The surface this nanobody covered on its target, a lumazine-binding protein, was a largely hydrophobic patch where a helix met several strands.

Target sequence: MRRSILFLFLLSLSLPAISQDKEMVTQTLNYYLDGGTNNDFETLKKAFHDNATMKYIGADGYTEVNAINFFKGIMKPGPKQNRETRITHLDIMGNAAHARLEIIYKDFAFIDYMNLLKVDGEWKIVSKIFYRDNRK

Starting binder: QVQLAETGGGLVQPGGARTLSCAASESFFINLTRGWYRQAPGKPRELVAEITKKGTIKYGDSLKGRFTISRDNAANTVNLQMNNLAPEDTALYYCNARIDIFGIRFNYWGQGTQVTVSS

Predicted starting complex, target first:
Amino acid sequence: MRRSILFLFLLSLSLPAISQDKEMVTQTLNYYLDGGTNNDFETLKKAFHDNATMKYIGADGYTEVNAINFFKGIMKPGPKQNRETRITHLDIMGNAAHARLEIIYKDFAFIDYMNLLKVDGEWKIVSKIFYRDNRK
Amino acid sequence: QVQLAETGGGLVQPGGARTLSCAASESFFINLTRGWYRQAPGKPRELVAEITKKGTIKYGDSLKGRFTISRDNAANTVNLQMNNLAPEDTALYYCNARIDIFGIRFNYWGQGTQVTVSS
């Protein structure tokens, strides 16, 4: 009885620490996903490190832009976008994380691969690479 | 908030010249295709000139080589030199920057500057 109580106590102590980082990274990813869906630049901006980049292979090859500056230029307040979002993979180790996101529209989806770092106690996206999937 | 700002518009006599300038507020615009469009009253907006990041230039069909586009990445400006202006050049001139992402085009527009060629 005493060993079983001690075992349960040790198990309960480890679960909150694991879920805290998972909750924090998920919140950062939701700033990006929900900010985009709601056309809310100030919310989306919270997800990104100031130096974060987004990159893709376009018609003219490798393309790289600052993420915050790109979204600042294109986002305007408006009705909620008709899209579904998913976090399909999340891997956290120490102060580094990787996530795979799907942003699903009627006829296509964006697949985002995000790298995150914990900077001064806050999780920030530092890199987004992505591709358009037309098989929807 | 203004990200592209046009200057250089105004009244011009026929045969005159004018330089339009477009200043961008952020360095990220250096990586985009930049251009000038115009819209005369009652007409659709039409391409005047565009210049890619790599310096490839395209002009609109109606311009007969009278216009020259250039970009200065150090100043983050794009200029349109207009020579031998005629009344048909009277229009609202817009600075543009654009990026294509997987077949989706995103445009940034200035507020426009009026060029009026007196007849």
């Amino acid at each position: 009885m005493r060993r079983s109580i001690l075992f349960l106590f040790l198990l309960s102590l480890s679960l909150p620490a694991i879920s805290q980082d998972k909750e924090m990274v998920t919140q950062t990813l939701n700033y990006y996903l929900d900010g985009g869906t709601n056309n809310d630049f100030e919310t989306l901006k919270k997800a990104f490190h100031d130096n974060a980049t987004m990159k893709y292979i376009g018609a003219d090859g490798y393309t790289e832009v600052n993420a915050i500056n790109f979204f600042k230029g294109i986002m305007k307040p408006g009705p909620k976008q008709n899209r579904e979002t998913r976090i399909t993979h999340l891997d956290i180790m120490g102060n580094a994380a990787h996530a795979r996101l799907e942003i699903i529209y009627k006829d296509f989806a964006f697949i985002d691969y995000m790298n995150l770092l914990k900077v001064d106690g806050e999780w920030k996206i530092v890199s987004k690479i992505f591709y358009r999937d037309n098989r929807k | 908030q203004v990200q592209l700002a046009e200057t250089g518009g105004g009244l011009v006599q026929p045969g005159g010249a004018r330089t339009l300038s477009c200043a961008a507020s952020e360095s990220f615009f250096i990586n985009l295709t930049r251009g000038w469009y115009r819209q005369a009253p009652g007409k659709p907006r039409e391409l005047v000139a565009e210049i890619t990041k790599k310096g490839t230039i395209k002009y609109g069909d109606s311009l007969k080589g009278r216009f020259t586009i250039s970009r200065d990445n150090a100043a983050n400006t794009v200029n349109l030199q207009m020579n031998n202006l005629a009344p048909e050049d009277t229009a609202l001139y817009y600075c543009n920057a654009r990026i294509d992402i997987f077949g989706i085009r995103f445009n940034y527009w200035g507020q426009g500057t009026q060029v009026t060629v007196s007849s």

Every structure and outcome here was computed, and none was checked by experiment. Numbering runs sequentially along each chain, not by an antibody scheme.

The binder's third loop, CDR3, supplied most of the initial contacts. Its Ile101 and Phe102 lay against target Tyr56 and Phe130, its Ile104 against Phe108 and Phe110, and its Ile99 and Phe106 against Phe70 in the helix. From CDR1, Phe28 reached target Val65 and Asn69.

## Mutant 1: position 53

Changing Lys53 to Ser in CDR2 probably improved binding, by prediction, and this became the working design. Neither residue touched the target steadily. Elsewhere, binder Tyr108 gained packing against target Phe70 and binder Glu26 lost a hydrogen bond, but the contacts offered no clear explanation.

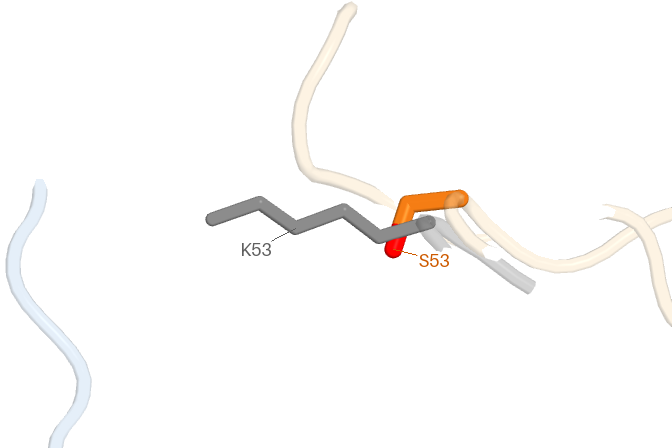
Lys53 to Ser, with the old side chain gray and the new orange; target residues, blue in other close-ups, are too distant to appear. Dashes in these pictures mark polar contacts in a single prediction; the text goes by what most predictions agree on, which may be fewer bonds.

## Mutant 2: positions 101, 102, 108

The mutant with Ile101 to Gln, Phe102 to Gln and Tyr108 to Asn was predicted to engage the target far less strongly than the working design. These CDR3 residues had covered target Tyr56, Phe70, Ile74 and Phe130, among others, and now no reliable pose emerged. Polar amides presumably suited that oily surface poorly.

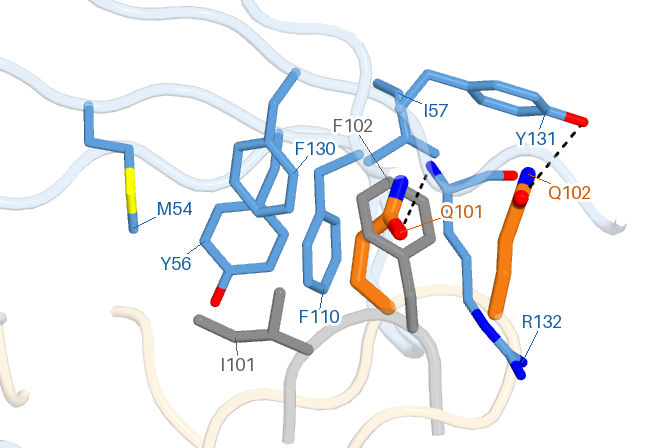
Ile101 to Gln and Phe102 to Gln, near target Tyr56, Phe130 and Arg132.

## Mutant 3: positions 28, 101

When Phe28 to Glu and Ile101 to Trp were introduced, predicted binding fell sharply, and the binder could not be placed with confidence. Both original residues had touched target Phe70. A charge beside that ring may have been costly, or tryptophan too bulky for isoleucine's place.

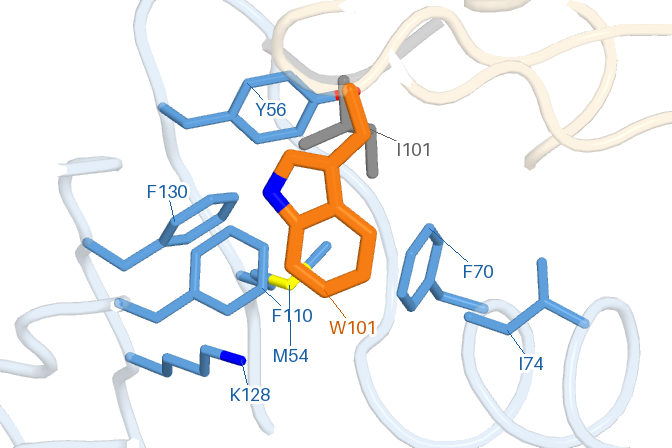
Ile101 to Trp, among target Tyr56, Phe70 and Phe130.

## Mutant 4: positions 100, 106

Asp100 to Val with Phe106 to Leu was expected to impair binding severely. Binder Asp100 had hydrogen-bonded through its backbone to target Tyr56, while Phe106 had rested on target Phe70 and Ile74. The new pose was uncertain; valine may have reshaped CDR3, or leucine covered the helix less well.

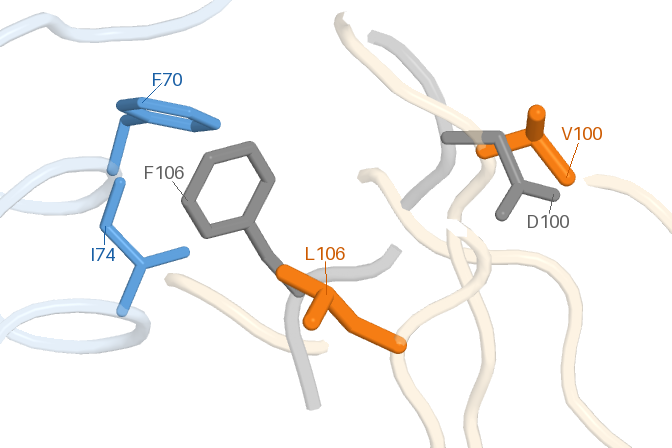
Asp100 to Val and Phe106 to Leu, with target Phe70 and Ile74.

## Mutant 5: positions 28, 104

The mutant carrying Phe28 to Ser and Ile104 to Arg bound far more weakly in the model and had no dependable pose. Binder Phe28 had covered target Val65, Asn69 and Phe70, and Ile104 had met target Phe110. Putting polar groups at two hydrophobic contacts was the likely cost.

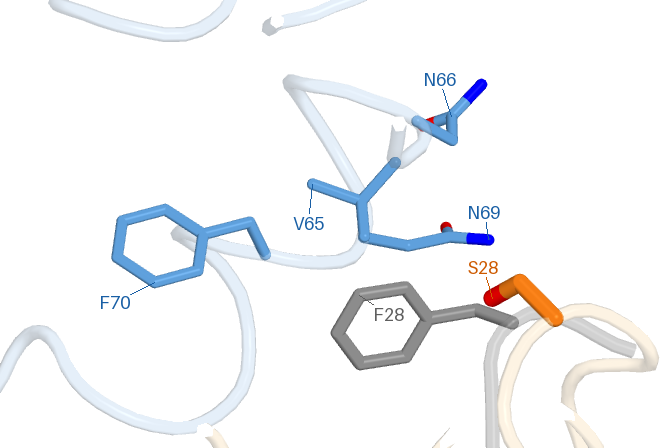
Phe28 to Ser, overlaid on the earlier pose, near target Val65, Asn69 and Phe70.

## Mutant 6: positions 28, 106

When Phe28 to Leu and Phe106 to Tyr were introduced, predicted binding declined. Tyrosine preserved the contacts with target Phe70 and Ile74, whereas leucine kept Val65 but no longer reached Asn69 or Phe70. Binder Glu26 also lost a salt bridge to target Lys72. This cast suspicion on the smaller leucine, without isolating it.

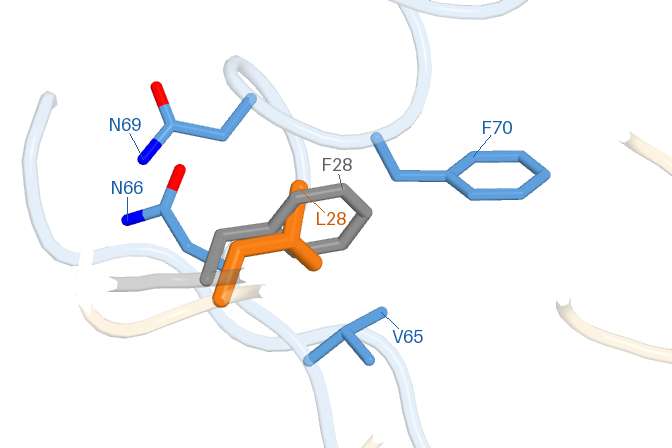
Phe28 to Leu, beside target Val65, Asn69 and Phe70.

## Mutant 7: positions 106, 108

Phe106 to Trp with Tyr108 to Asn probably impaired binding, as modelled. Both old rings had touched target Phe70 and Ile74. Tryptophan retained only Ile74, and asparagine made no lasting contact, giving up tyrosine's hydrogen bond to the Phe70 backbone. The hold on the helix apparently loosened.

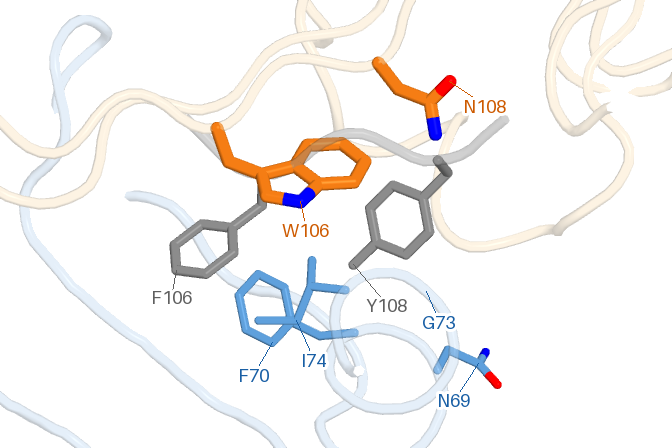
Phe106 to Trp and Tyr108 to Asn, near target Phe70, Gly73 and Ile74.

## Mutant 8: positions 28, 99

The mutant combining Phe28 to Leu and Ile99 to Asp was computed to engage the target much less strongly. Both original side chains had leaned on target Phe70, and no trustworthy pose remained. Burying aspartate there would strip water from its charge, perhaps compounding the loss of the CDR1 ring.

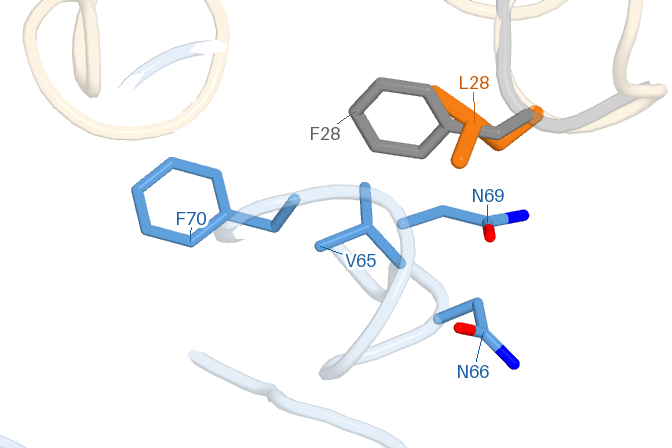
Phe28 to Leu, overlaid on the earlier pose, with target Val65, Asn69 and Phe70.

## Mutant 9: positions 28, 54, 99

When Phe28 to Leu, Lys54 to Leu and Ile99 to Leu were introduced, predicted binding dropped steeply. Binder Leu99 still met target Phe70, and position 54 traded a glancing contact with target Asp60 for Tyr62. Leu28, however, touched target Gly73 in place of Val65, Asn69 and Phe70, suggesting again that hydrophobicity alone could not replace the ring.

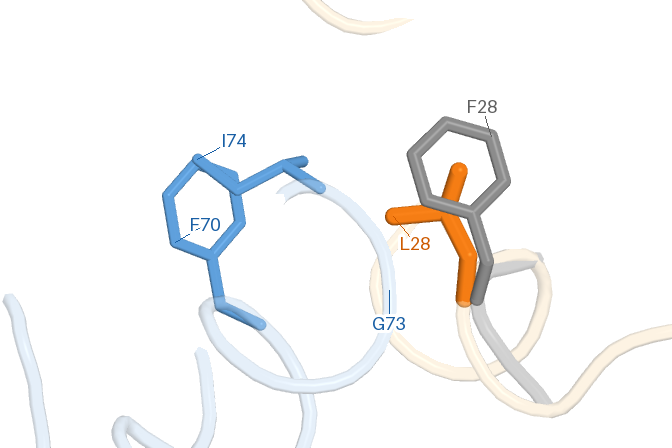
Phe28 to Leu, with the old binder overlaid on the new pose, near target Phe70, Gly73 and Ile74.

## Mutant 10: positions 31, 102

Asn31 to Ile with Phe102 to Tyr was expected to improve binding, and both changes joined the working design. In CDR1, isoleucine reached target Val65, where asparagine had made no stable contact. Tyrosine kept phenylalanine's contacts, added target Phe110, and hydrogen-bonded to the target backbone at Ile57 and Phe130. Its hydroxyl seemed to find polar partners without sacrificing ring packing. Either change could have outweighed the contacts lost at binder positions 28, 99 and 100.

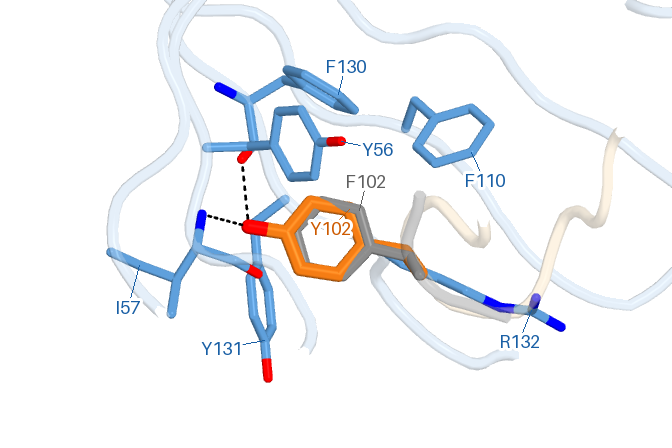
Phe102 to Tyr, among target Tyr56, Ile57, Phe110 and Phe130.

## Mutant 11: positions 34, 56

The mutant with Arg34 to Val and Thr56 to Arg was predicted to engage the target more strongly, and it was carried forward. Neither old residue had a steady contact, nor did Val34, but Arg56 in CDR2 formed a salt bridge with target Asp60. The binder's first two residues also gained backbone hydrogen bonds to target Lys72 and Gly73. Charge pairing plausibly helped, though it was not tested alone.

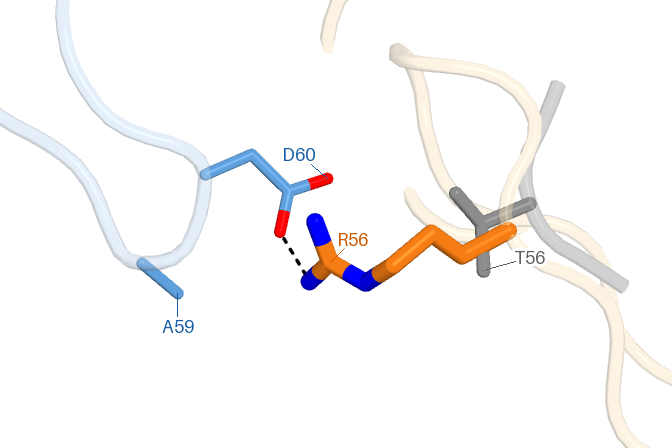
Thr56 to Arg, beside target Ala59 and Asp60.

## Mutant 12: positions 31, 104

When Ile31 to Val and Ile104 to Leu were introduced, predicted binding held about steady, and the working design stayed as it was. Valine kept target Val65 but lost Thr63; leucine kept target Phe110 but lost Phe108. Both positions seemed to tolerate similar aliphatic side chains.

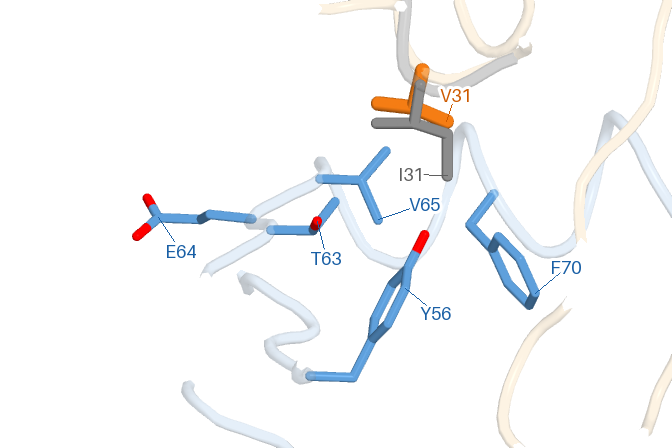
Ile31 to Val, near target Thr63 and Val65.

## Mutant 13: positions 31, 99

Ile31 to Tyr with Ile99 to Tyr probably impaired binding greatly, according to the model. Binder Tyr31 retained target Val65 but lost Thr63. Position 99, which had only grazed target Tyr56, now lay against Phe70 and Ile74. These contacts did not explain so large a decline, although crowding by the bigger rings was possible.

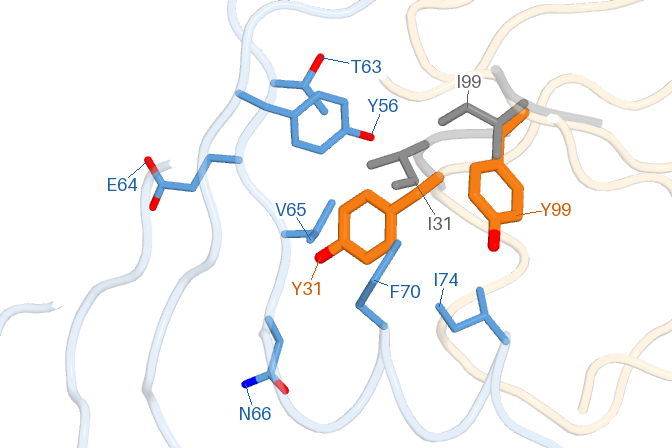
Ile31 to Tyr and Ile99 to Tyr, with target Thr63, Val65, Phe70 and Ile74.

## Mutant 14: positions 54, 104, 108

The mutant with Lys54 to Arg, Ile104 to Ser and Tyr108 to Arg had weaker computed binding than the working design. Binder Arg54 added hydrogen bonds to target Asp60, and position 108 remained marginal. Serine gave up target Phe108 and Phe110, while binder Ile101 and Tyr102 also lost some packing. The extra polar contacts apparently could not repay the hydrophobic losses.

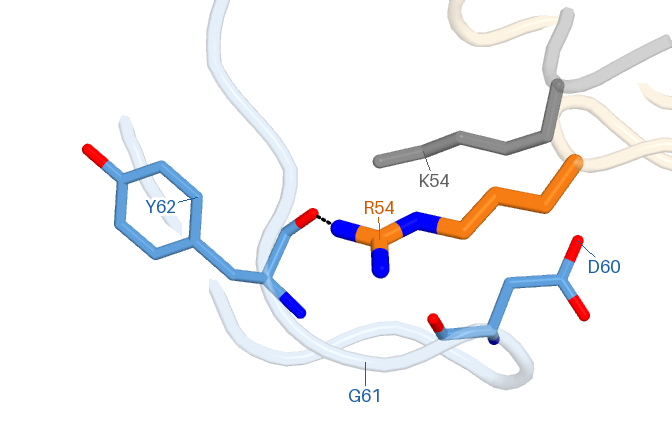
Lys54 to Arg, beside target Asp60, Gly61 and Tyr62.

## Mutant 15: positions 31, 52, 104

When Ile31 to Leu, Thr52 to Leu and Ile104 to Glu were introduced, predicted binding declined greatly. Binder Leu31 kept only target Val65, and Leu52 could not reproduce threonine's hydrogen bond to target Asp60. Glutamate exchanged packing against target Phe108 and Phe110 for a salt bridge with Arg132, seemingly too little compensation for the combined losses.

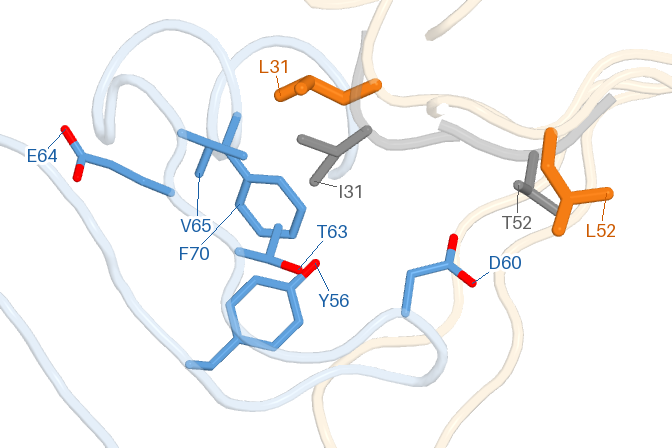
Ile31 to Leu and Thr52 to Leu, near target Asp60, Thr63 and Val65.

## Mutant 16: positions 101, 102

Ile101 to Ala with Tyr102 to Phe was expected to weaken binding severely. Alanine kept target Tyr56 but lost Phe70 and Phe130. Phenylalanine, lacking the hydroxyl's hydrogen bonds, shifted toward target Met54 and Phe70, and binder Ile104 lost its packing. Since phenylalanine had served in earlier designs, the space left by alanine may have driven this rearrangement.

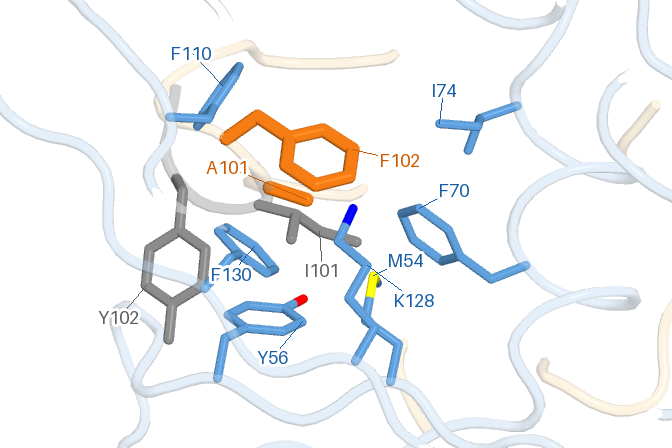
Ile101 to Ala and Tyr102 to Phe, with the old binder overlaid on the new pose, near target Met54, Tyr56, Phe70 and Phe130.

## Mutant 17: positions 30, 32, 106

The mutant with Ile30 to Ser, Leu32 to Phe and Phe106 to Tyr was predicted to engage the target more strongly, and it was kept. Tyrosine reached target Phe70 and Ile74, where phenylalanine had by then touched only Ile74. Neither CDR1 position made steady contact before or after, but nearby Phe28 gained target Val65 and Asn69. The benefit could have come from tyrosine, a subtly reshaped CDR1, or both.

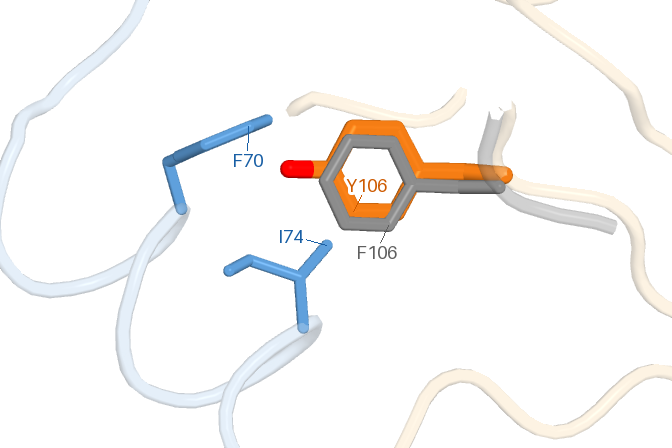
Phe106 to Tyr, beside target Phe70 and Ile74.

## What the target favored

That last mutant was the best overall, with a confidently modelled interface and far better predicted binding than the start. It carried Ile30 to Ser, Asn31 to Ile, Leu32 to Phe, Arg34 to Val, Lys53 to Ser, Thr56 to Arg, Phe102 to Tyr and Phe106 to Tyr.

Final binder: QVQLAETGGGLVQPGGARTLSCAASESFFSIFTVGWYRQAPGKPRELVAEITSKGRIKYGDSLKGRFTISRDNAANTVNLQMNNLAPEDTALYYCNARIDIYGIRYNYWGQGTQVTVSS

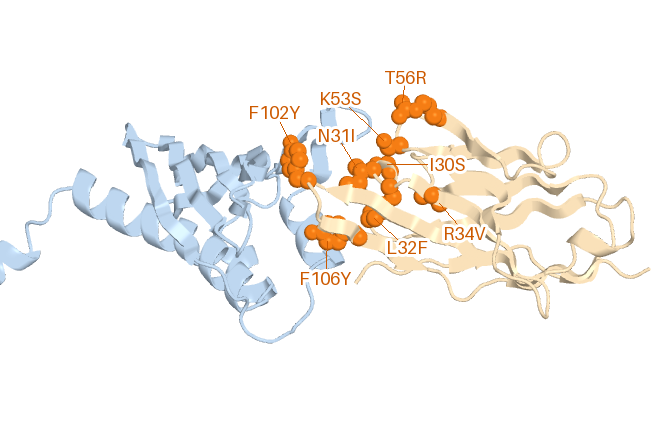
The final complex, with the target pale blue, the binder pale orange and side chains that differ from the start as orange spheres.

The predictions favored a closely fitted hydrophobic center, although most changes came in groups, so individual roles remained inferences. In CDR3, that meant a medium-sized isoleucine at 101 against target Tyr56, Phe70 and Phe130, a tyrosine at 102 that both packed and hydrogen-bonded, isoleucine or leucine at 104 against target Phe110, and tyrosine or phenylalanine at 106 on the helix. In CDR1, they favored phenylalanine at 28 and isoleucine or valine at 31, beside target Val65.

Around target Asp60, the preference turned polar: binder Thr52 and Ser53 supplied hydrogen bonds, with Lys54 alongside, though the Arg56 salt bridge was not among the final contacts. The predictions disfavored combinations that made the center charged or strongly polar, shrank binder Phe28 or Ile101, or put bulky rings at 31, 99 or 101.